Designing a nanobody against 50S ribosomal protein L29

The starting design is a nanobody modelled with all three CDR loops against a helical face of 50S ribosomal protein L29. Every structure and outcome here is a computed prediction; none comes from an assay.

Target sequence: MSELPTQGQINDLKAGQLDEVRAAWGLRLAAESQLSRLAKYKSMSPGMKDDQKRWLKQLVSANAVIDRILGA

Starting nanobody: QVQLQESGGGLVQAGGSLRLSCAASRSLGFTKSTNWYRQPPGMQRELVATIFSDGSTKYADSVKGRFTISRDRARNTVYLQMNSLKPEDTGVYYCNARLINVEDFEEYDYWGQGTQVTVSS

Folding the sequences together gives this model.
């Protein structure tokens, strides 16, 4: 996943929408990074499974914001 | 749930190249890895190549240096570039994705229907 939305993705956004997309993009990147780290373990502790669930919820929430604003 | 559709198979001469594609429908889950398997005639399905969520890759020894797995996130598509093909590479190639579903937080495997690759000598 790229660190930032492309210029084409943001060209028509108003200032408030741009701020919201940037924040969600950052949250998505963080969640994806942590989920990727956890995905490499063969077995996970209960704490790690709880972490996975929290990051997945964050990923879903961030994607919903991005999809609402950018239509994808 | 995700649907996977392979394409790009066909008949090719030894020494030739093919590029396989695995197009995925969108899902709300997290894809941990995407894998290419192949099933040679009369044999068990075997893992060929993997691309992990972080972009790292792994290959079966029999294909290292000849095959390259890659991903286009914008198109939700994973590719297998197959160079220097040998008759031994003949088989049905399957795409597989492992993902965590957002609804139940469980891990699932999804499989395509496969695409035939035939390498003639």
């Amino acid at each position: 996943m790229s660190e930032l939305p492309t210029q084409g993705q943001i060209n028509d956004l108003k200032a408030g929408q741009l701020d919201e997309v940037r924040a969600a993009w950052g949250l998505r990147l963080a969640a994806e990074s942590q989920l990727s780290r956890l995905a490499k373990y063969k077995s996970m502790s209960p704490g790690m499974k709880d972490d996975q669930k929290r990051w997945l919820k964050q990923l879903v929430s961030a994607n919903a914001v991005i999809d609402r604003i950018l239509g994808a | 749930q995700v649907q996977l559709q392979e394409s790009g198979g066909g008949l090719v001469q030894a020494g030739g190249s093919l590029r396989l594609s695995c197009a995925a429908s969108r899902s709300l889950g997290f894809t941990k890895s995407t894998n290419w398997y192949r099933q040679p005639p009369g044999m068990q399905r075997e893992l060929v190549a993997t691309i992990f969520s972080d972009g790292s890759t792994k290959y079966a020894d029999s294909v290292k240096g000849r095959f390259t797995i890659s991903r286009d996130r914008a198109r939700n598509t994973v590719y297998l570039q197959m160079n220097s093909l040998k008759p031994e590479d003949t088989g049905v190639y399957y795409c597989n994705a492992r993902l965590i579903n957002v609804e139940d937080f469980e891990e699932y495997d999804y499989w395509g229907q496969g695409t035939q690759v035939t390498v003639s000598s």

Numbering runs sequentially along each chain, not by an antibody scheme. In the binder's CDR1, Phe30 rests against target Leu35, Ser36 and Leu59, and Lys32 against Ala39. In CDR2, Ser53 hydrogen-bonds to target Ser36, and Asp54 forms a salt bridge with Lys40. In CDR3, Ile100 meets target Gln52, Val102 meets Leu56 and Val60, and Phe105 lies across Lys53, Leu56 and Lys57. Framework Arg73 touches target Met1.

Each trial makes its swaps in the baseline, the best design so far.

Trial 1. R26Y + K32V changes CDR1, where Arg26 grazes target Ala72 and Lys32 rests on target Ala39. Would you expect a stronger or weaker binder? Result: Weaker, by prediction. Val32 still meets Ala39, while Tyr26 finds no lasting partner. Removing two positive charges may matter, but neither swap can be blamed alone.

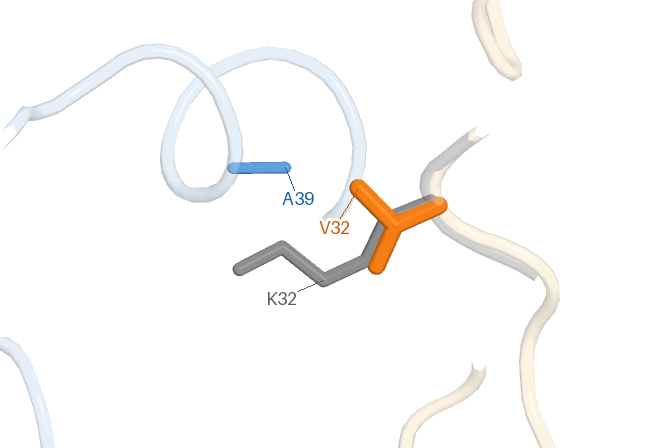
K32V beside target Ala39, with the old side chain gray, the new one orange and target residues blue. Here and below, any dashes link polar atoms that lie close in one sampled model; some don't hold up in repeat predictions, and the text doesn't count them.

Trial 2. K32Q + F105E replaces the lysine on target Ala39 and the CDR3 ring spanning target Lys53, Leu56 and Lys57. Does this weaken or strengthen predicted binding? Result: It weakens it. Gln32 keeps Ala39, but Glu105 touches only Leu56 and pairs with neither lysine. The lost nonpolar cover probably outweighs gains elsewhere, including hydrogen bonds from binder Asp54 to target Ser36.

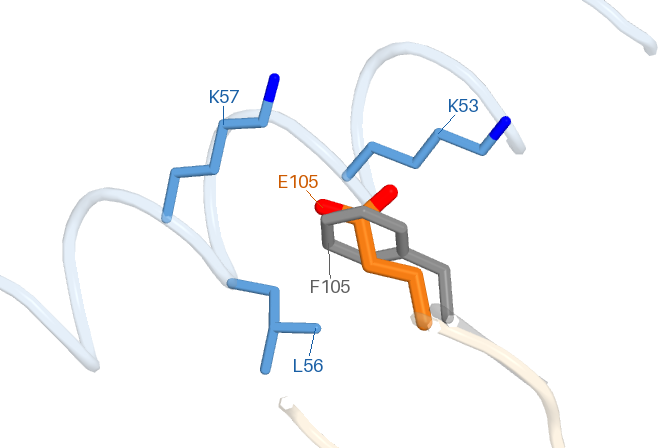
F105E with target Lys53, Leu56 and Lys57.

Trial 3. F52I + D54N alters CDR2, where Phe52 has no regular target contact and Asp54 pairs with target Lys40. Does the variant gain or lose affinity? Result: It loses predicted affinity. The binder shifts, Ile52 remains unengaged, and Asn54 only brushes target Ser36. A neutral amide cannot form the salt bridge, a plausible cause of the loss.

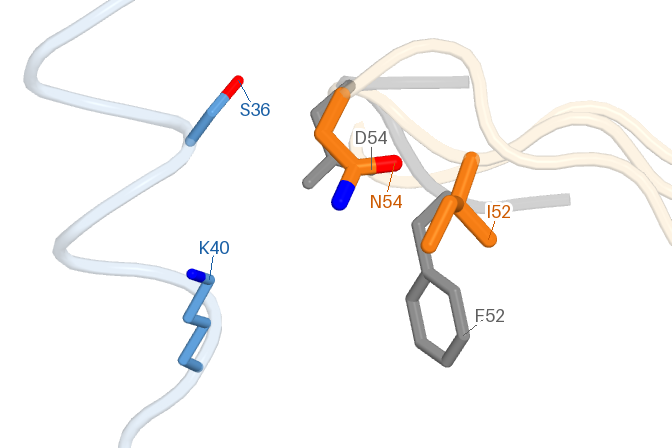
D54N and F52I with target Ser36 and Lys40.

Trial 4. R26N + D54T exchanges the arginine near target Ala72 and the aspartate paired with target Lys40. Would you call the variant a stronger or weaker binder? Result: Weaker in the model. No reliable placement emerges, so new contacts cannot be read. Threonine lacks the charge to complement Lys40, though Asn26 may also contribute.

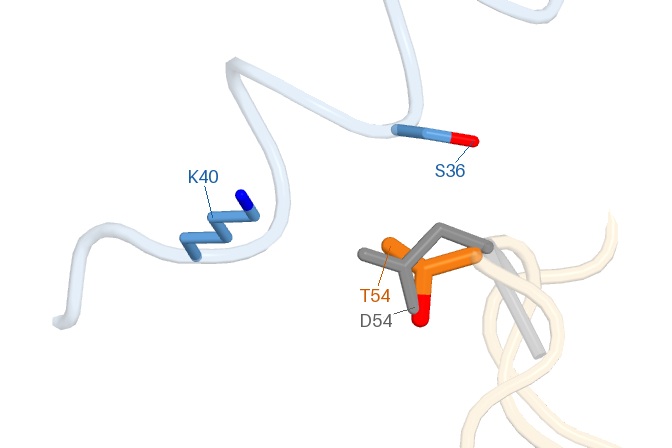
D54T with target Ser36 and Lys40.

Trial 5. R26K + S56N changes two lightly engaged residues: Arg26, near target Ala72, and CDR2 Ser56, near target Lys40. Is binding expected to weaken or strengthen? Result: Neither; it is about steady, and the baseline stays. Lys26 forms a salt bridge with target Asp67, while Asn56 loses touch. The effects may cancel, or an exposed charge pair may simply be worth little.

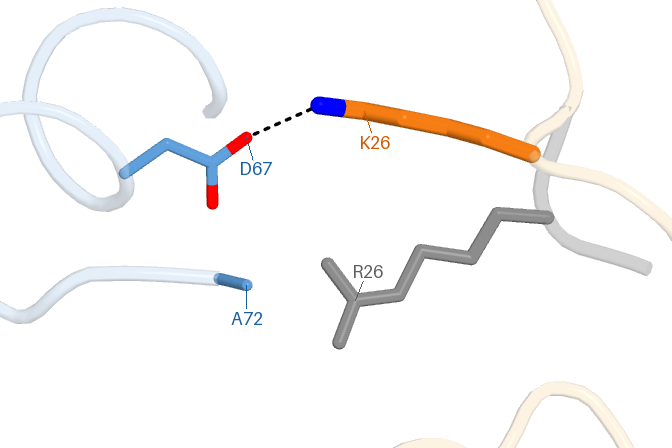
R26K with target Asp67 and Ala72.

Trial 6. F105I puts a branched aliphatic chain in place of the ring lying across target Lys53, Leu56 and Lys57. Is affinity gained or lost? Result: Predicted affinity is lost. Ile105 keeps Lys53 and Leu56 but misses Lys57. Being hydrophobic seems insufficient here, perhaps because a broad ring better covers the leucine and the lysines' hydrocarbon stems.

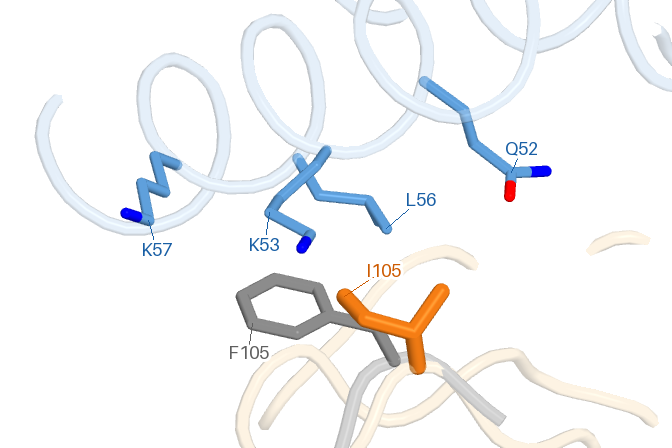
F105I with target Gln52, Lys53, Leu56 and Lys57.

Trial 7. K32P + F105L replaces the lysine against target Ala39 and the ring over target Lys53, Leu56 and Lys57. Would the binder be stronger or weaker? Result: Much weaker, by prediction. The model cannot place it with confidence. Proline may distort CDR1 while leucine offers less surface than the ring, but their shares are unknown.

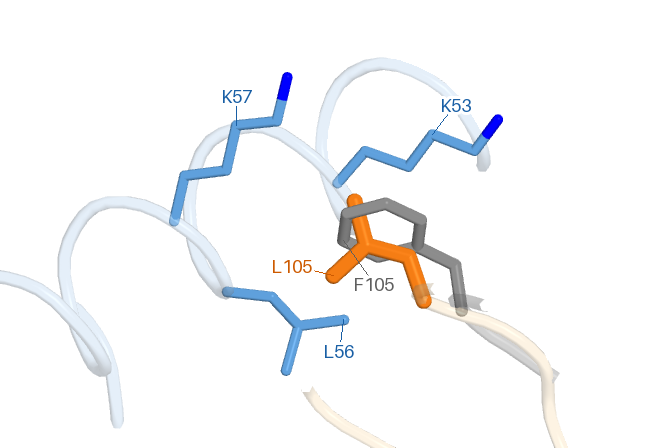
F105L with target Lys53, Leu56 and Lys57.

Trial 8. F52I + N101G changes Phe52, which has no stable target partner, and CDR3 Asn101, which skims target Leu56. Does modelled binding weaken or strengthen? Result: It weakens. Ile52 and Gly101 sit much as their predecessors do, so the contacts offer no explanation. Glycine might loosen the loop, or isoleucine might support CDR2 less well.

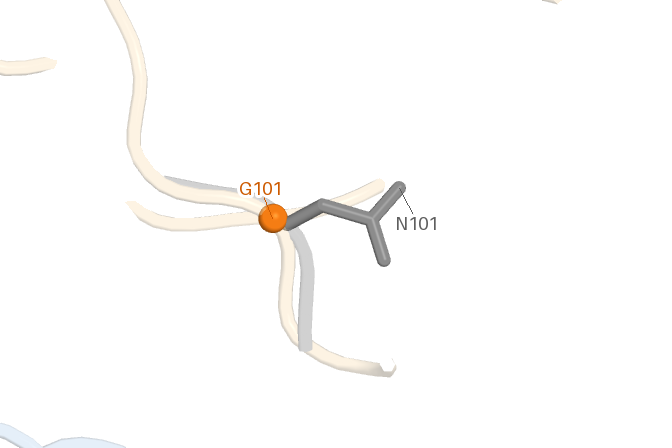
N101G, with no target residue near enough to draw.

Trial 9. F105V shrinks the side chain covering target Lys53, Leu56 and Lys57. Does the variant gain or lose affinity against the baseline? Result: It is predicted to lose affinity. Val105 meets Gln52, Lys53 and Leu56 as the binder shifts. New contacts form, including binder Ala74 with target Trp25, but binder Lys32 leaves Ala39 and Ile100 leaves Gln52. The ring may help hold the whole interface in register.

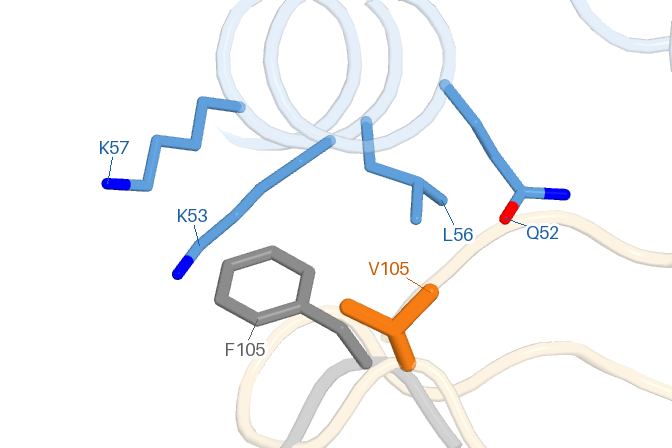
F105V with target Gln52, Lys53, Leu56 and Lys57.

Trial 10. F30I + S53N replaces the CDR1 ring against target Leu35, Ser36 and Leu59, and the CDR2 serine hydrogen-bonded to Ser36. Would you expect a stronger or weaker binder? Result: Far weaker in the prediction, with no trustworthy arrangement of the complex. Both swaps disturb the surroundings of Ser36, and either could be responsible.

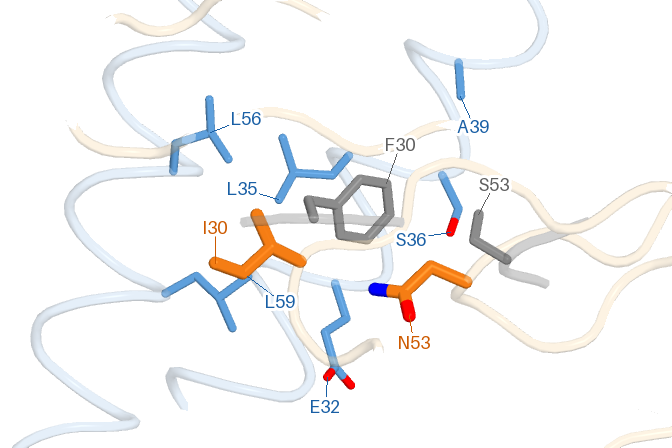
F30I and S53N with target Glu32, Leu35, Ser36, Ala39, Leu56 and Leu59.

Trial 11. V102A trims the CDR3 residue touching target Leu56 and Val60. Does it weaken or strengthen predicted binding? Result: It strengthens it, and V102A enters the baseline. Ala102 keeps Leu56 and gives up Val60, so added contact at this position is not the reason. A smaller side chain may let the loop settle more comfortably against the helix.

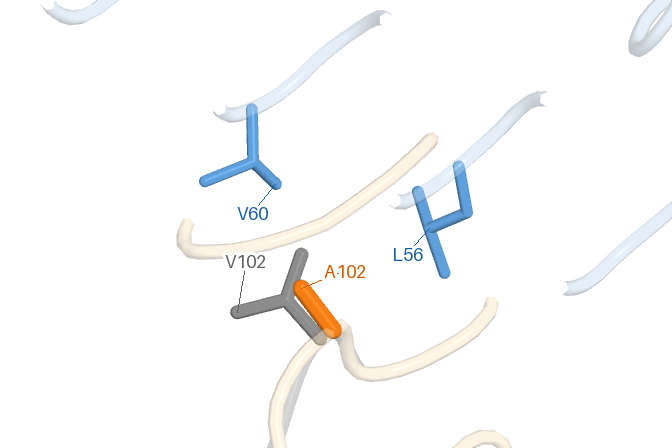
V102A with target Leu56 and Val60.

Trial 12. F30Y adds a hydroxyl to the ring resting on target Leu35, Ser36 and Leu59. Is affinity gained or lost? Result: Predicted affinity falls sharply, and the binder has no dependable placement. The site probably lacks room for the hydroxyl, or buries it among leucines without a hydrogen-bond partner.

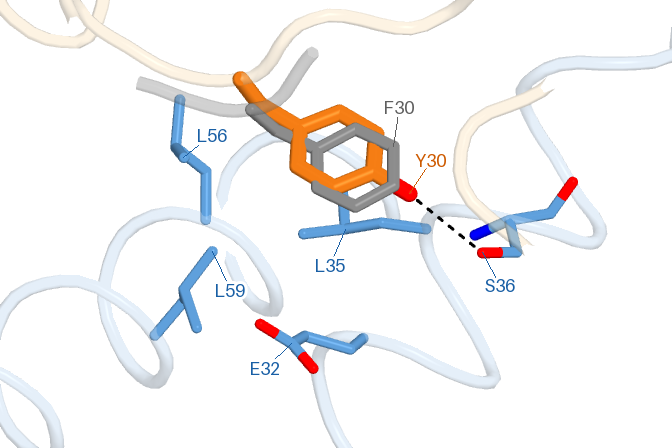
F30Y with target Glu32, Leu35, Ser36, Leu56 and Leu59.

Trial 13. I100V + N101S shortens two CDR3 residues: Ile100, now against target Gln52 and Leu56, and Asn101, which grazes Leu56. Would you call the variant stronger or weaker? Result: Stronger, as modelled, and both swaps join the baseline. Val100 and Ser101 retain those contacts, and binder Phe52 now rests on target Lys40. A trimmer loop may seat the binder better, though neither swap is tested alone.

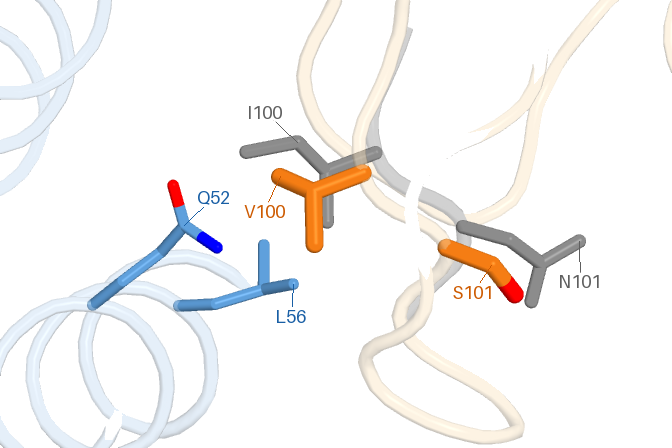
I100V and N101S with target Gln52 and Leu56.

Trial 14. K32S + D54T replaces Lys32, which touches target Ala39 and now hydrogen-bonds to Gln52, and Asp54, the partner of target Lys40. Does computed binding weaken or strengthen? Result: It weakens greatly. Ser32 disengages, Thr54 only skims Ser36 and Lys40, and the binder moves. Its Phe52 and Ser56 lose Lys40, and its Val100 loses Gln52. Removing both polar links plausibly unsettles their neighbours.

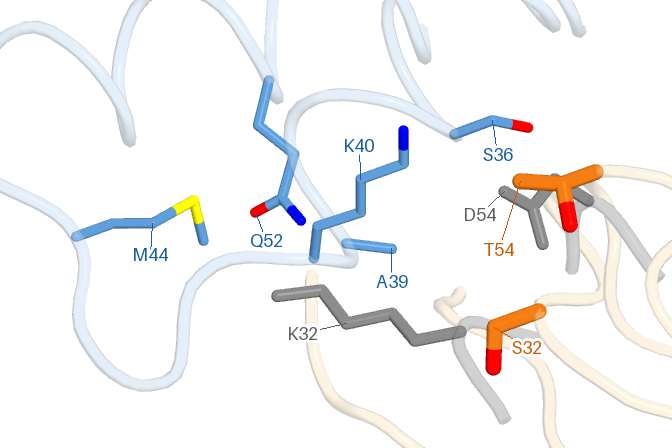
K32S and D54T with target Ser36, Ala39, Lys40, Met44 and Gln52.

Trial 15. T31I makes a CDR1 residue with no consistent target contact more hydrophobic. Does the variant gain or lose affinity? Result: Neither; predicted affinity is roughly conserved, and the swap is not kept. Ile31 also stays clear of the target, which likely explains the tolerance. A salt bridge appears between binder Arg26 and target Asp67 without evident benefit.

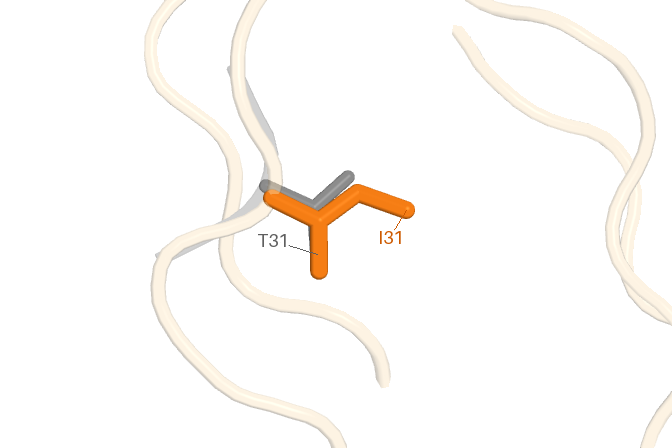
T31I, with no target residue near enough to draw.

Trial 16. S53P + A102P puts prolines in place of the serine hydrogen-bonded to target Ser36 and the alanine on target Leu56. Would the binder be stronger or weaker? Result: Much weaker, by prediction. Pro53 touches Ser36 and Ala39 without the hydrogen bond, and Pro102 keeps Leu56. Binder Phe30 loses Ser36, although Glu107 gains a hydrogen bond to target Gln52. The missing hydroxyl or constrained backbones could account for the drop.

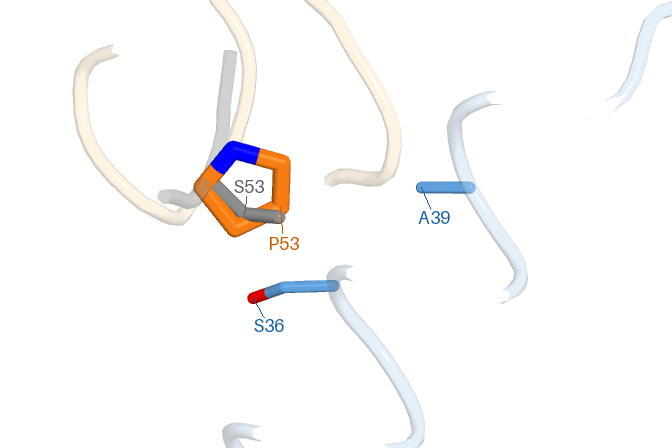
S53P with target Ser36 and Ala39.

Trial 17. F30I + V100L changes Phe30, now against target Glu32, Leu35, Ser36 and Leu59, and Val100, against target Gln52 and Leu56. Is binding expected to weaken or strengthen? Result: It weakens. Ile30 meets Leu56 and Leu59, while Leu100 extends to Leu35. Binder Ser53 now bonds to Ser36 through backbone, Asp54 loses its salt bridge and Ala102 leaves Leu56. New contacts from binder Phe52 apparently cannot offset this rearrangement.

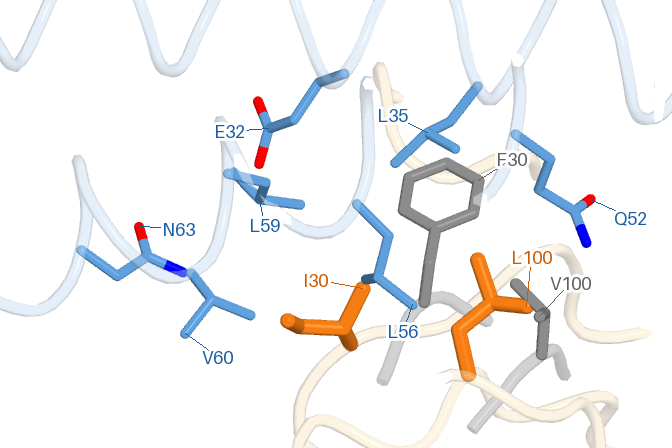
F30I and V100L with target Glu32, Leu35, Gln52, Leu56, Leu59, Val60 and Asn63.

Trial 18. F30I alone removes the ring from target Glu32, Leu35, Ser36 and Leu59. Is affinity gained or lost against the baseline? Result: The predicted loss is large, and no convincing complex forms. Isoleucine probably cannot fill the ring's space. The milder loss in trial 17 suggests that Leu100 partly compensates there by reaching Leu35.

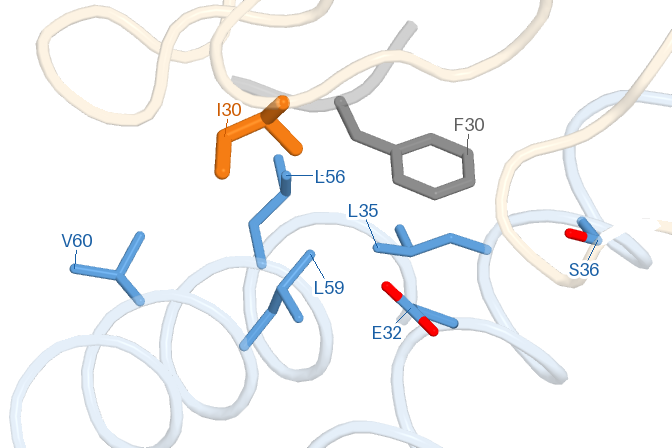
F30I with target Glu32, Leu35, Ser36, Leu56, Leu59 and Val60.

Trial 19. F52H + E107D replaces Phe52, resting on target Lys40, and CDR3 Glu107, which brushes target Met44 and Gln52. Would you expect a stronger or weaker binder? Result: Stronger, by prediction, and both swaps are kept. Neither new residue holds a lasting target contact, and binder Ser56 loses its hydrogen bond to Lys40. The contacts do not explain the gain, and neither swap can take sole credit.

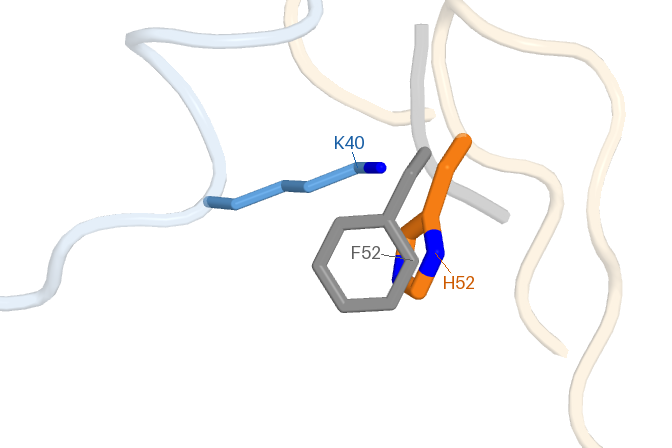
F52H with target Lys40.

The best design overall carries F52H + I100V + N101S + V102A + E107D. It is predicted to bind far better than the start, with a confidently modelled interface.

Final nanobody: QVQLQESGGGLVQAGGSLRLSCAASRSLGFTKSTNWYRQPPGMQRELVATIHSDGSTKYADSVKGRFTISRDRARNTVYLQMNSLKPEDTGVYYCNARLVSAEDFEDYDYWGQGTQVTVSS

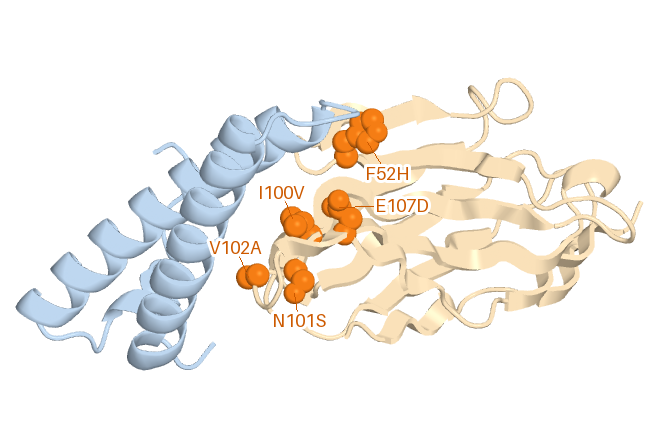
The final complex, with the target pale blue, the binder pale orange and side chains that differ from the start as orange spheres.

For this target, the predictions favor two phenylalanines on the binder. Phe30 sits against target Glu32, Leu35, Ser36 and Leu59, where both tyrosine and isoleucine are very costly. Phe105 spans target Lys53, Leu56 and Lys57, where isoleucine and valine each fall short. Between them, compact binder residues suit target Leu56: alanine at 102 and, on evidence from a paired swap, valine at 100 with serine at 101.

The predictions also favor keeping binder Ser53 for its hydrogen bond to target Ser36, Asp54 for its salt bridge with Lys40, and Lys32 against Ala39. Every variant replacing one of these fares worse, though always alongside another swap. In the final model, binder Arg26 pairs with target Asp67 and bonds to the backbone of Ala72, and Arg73 pairs with Glu32, but the value of these links is unproven. His52 and Asp107 are favored together without steady target contacts.

On these predictions, avoid replacing either anchoring ring or neutralizing Asp54, and be wary of proline in the contact loops. An added contact is no guarantee of improvement, and a smaller side chain can be the better fit.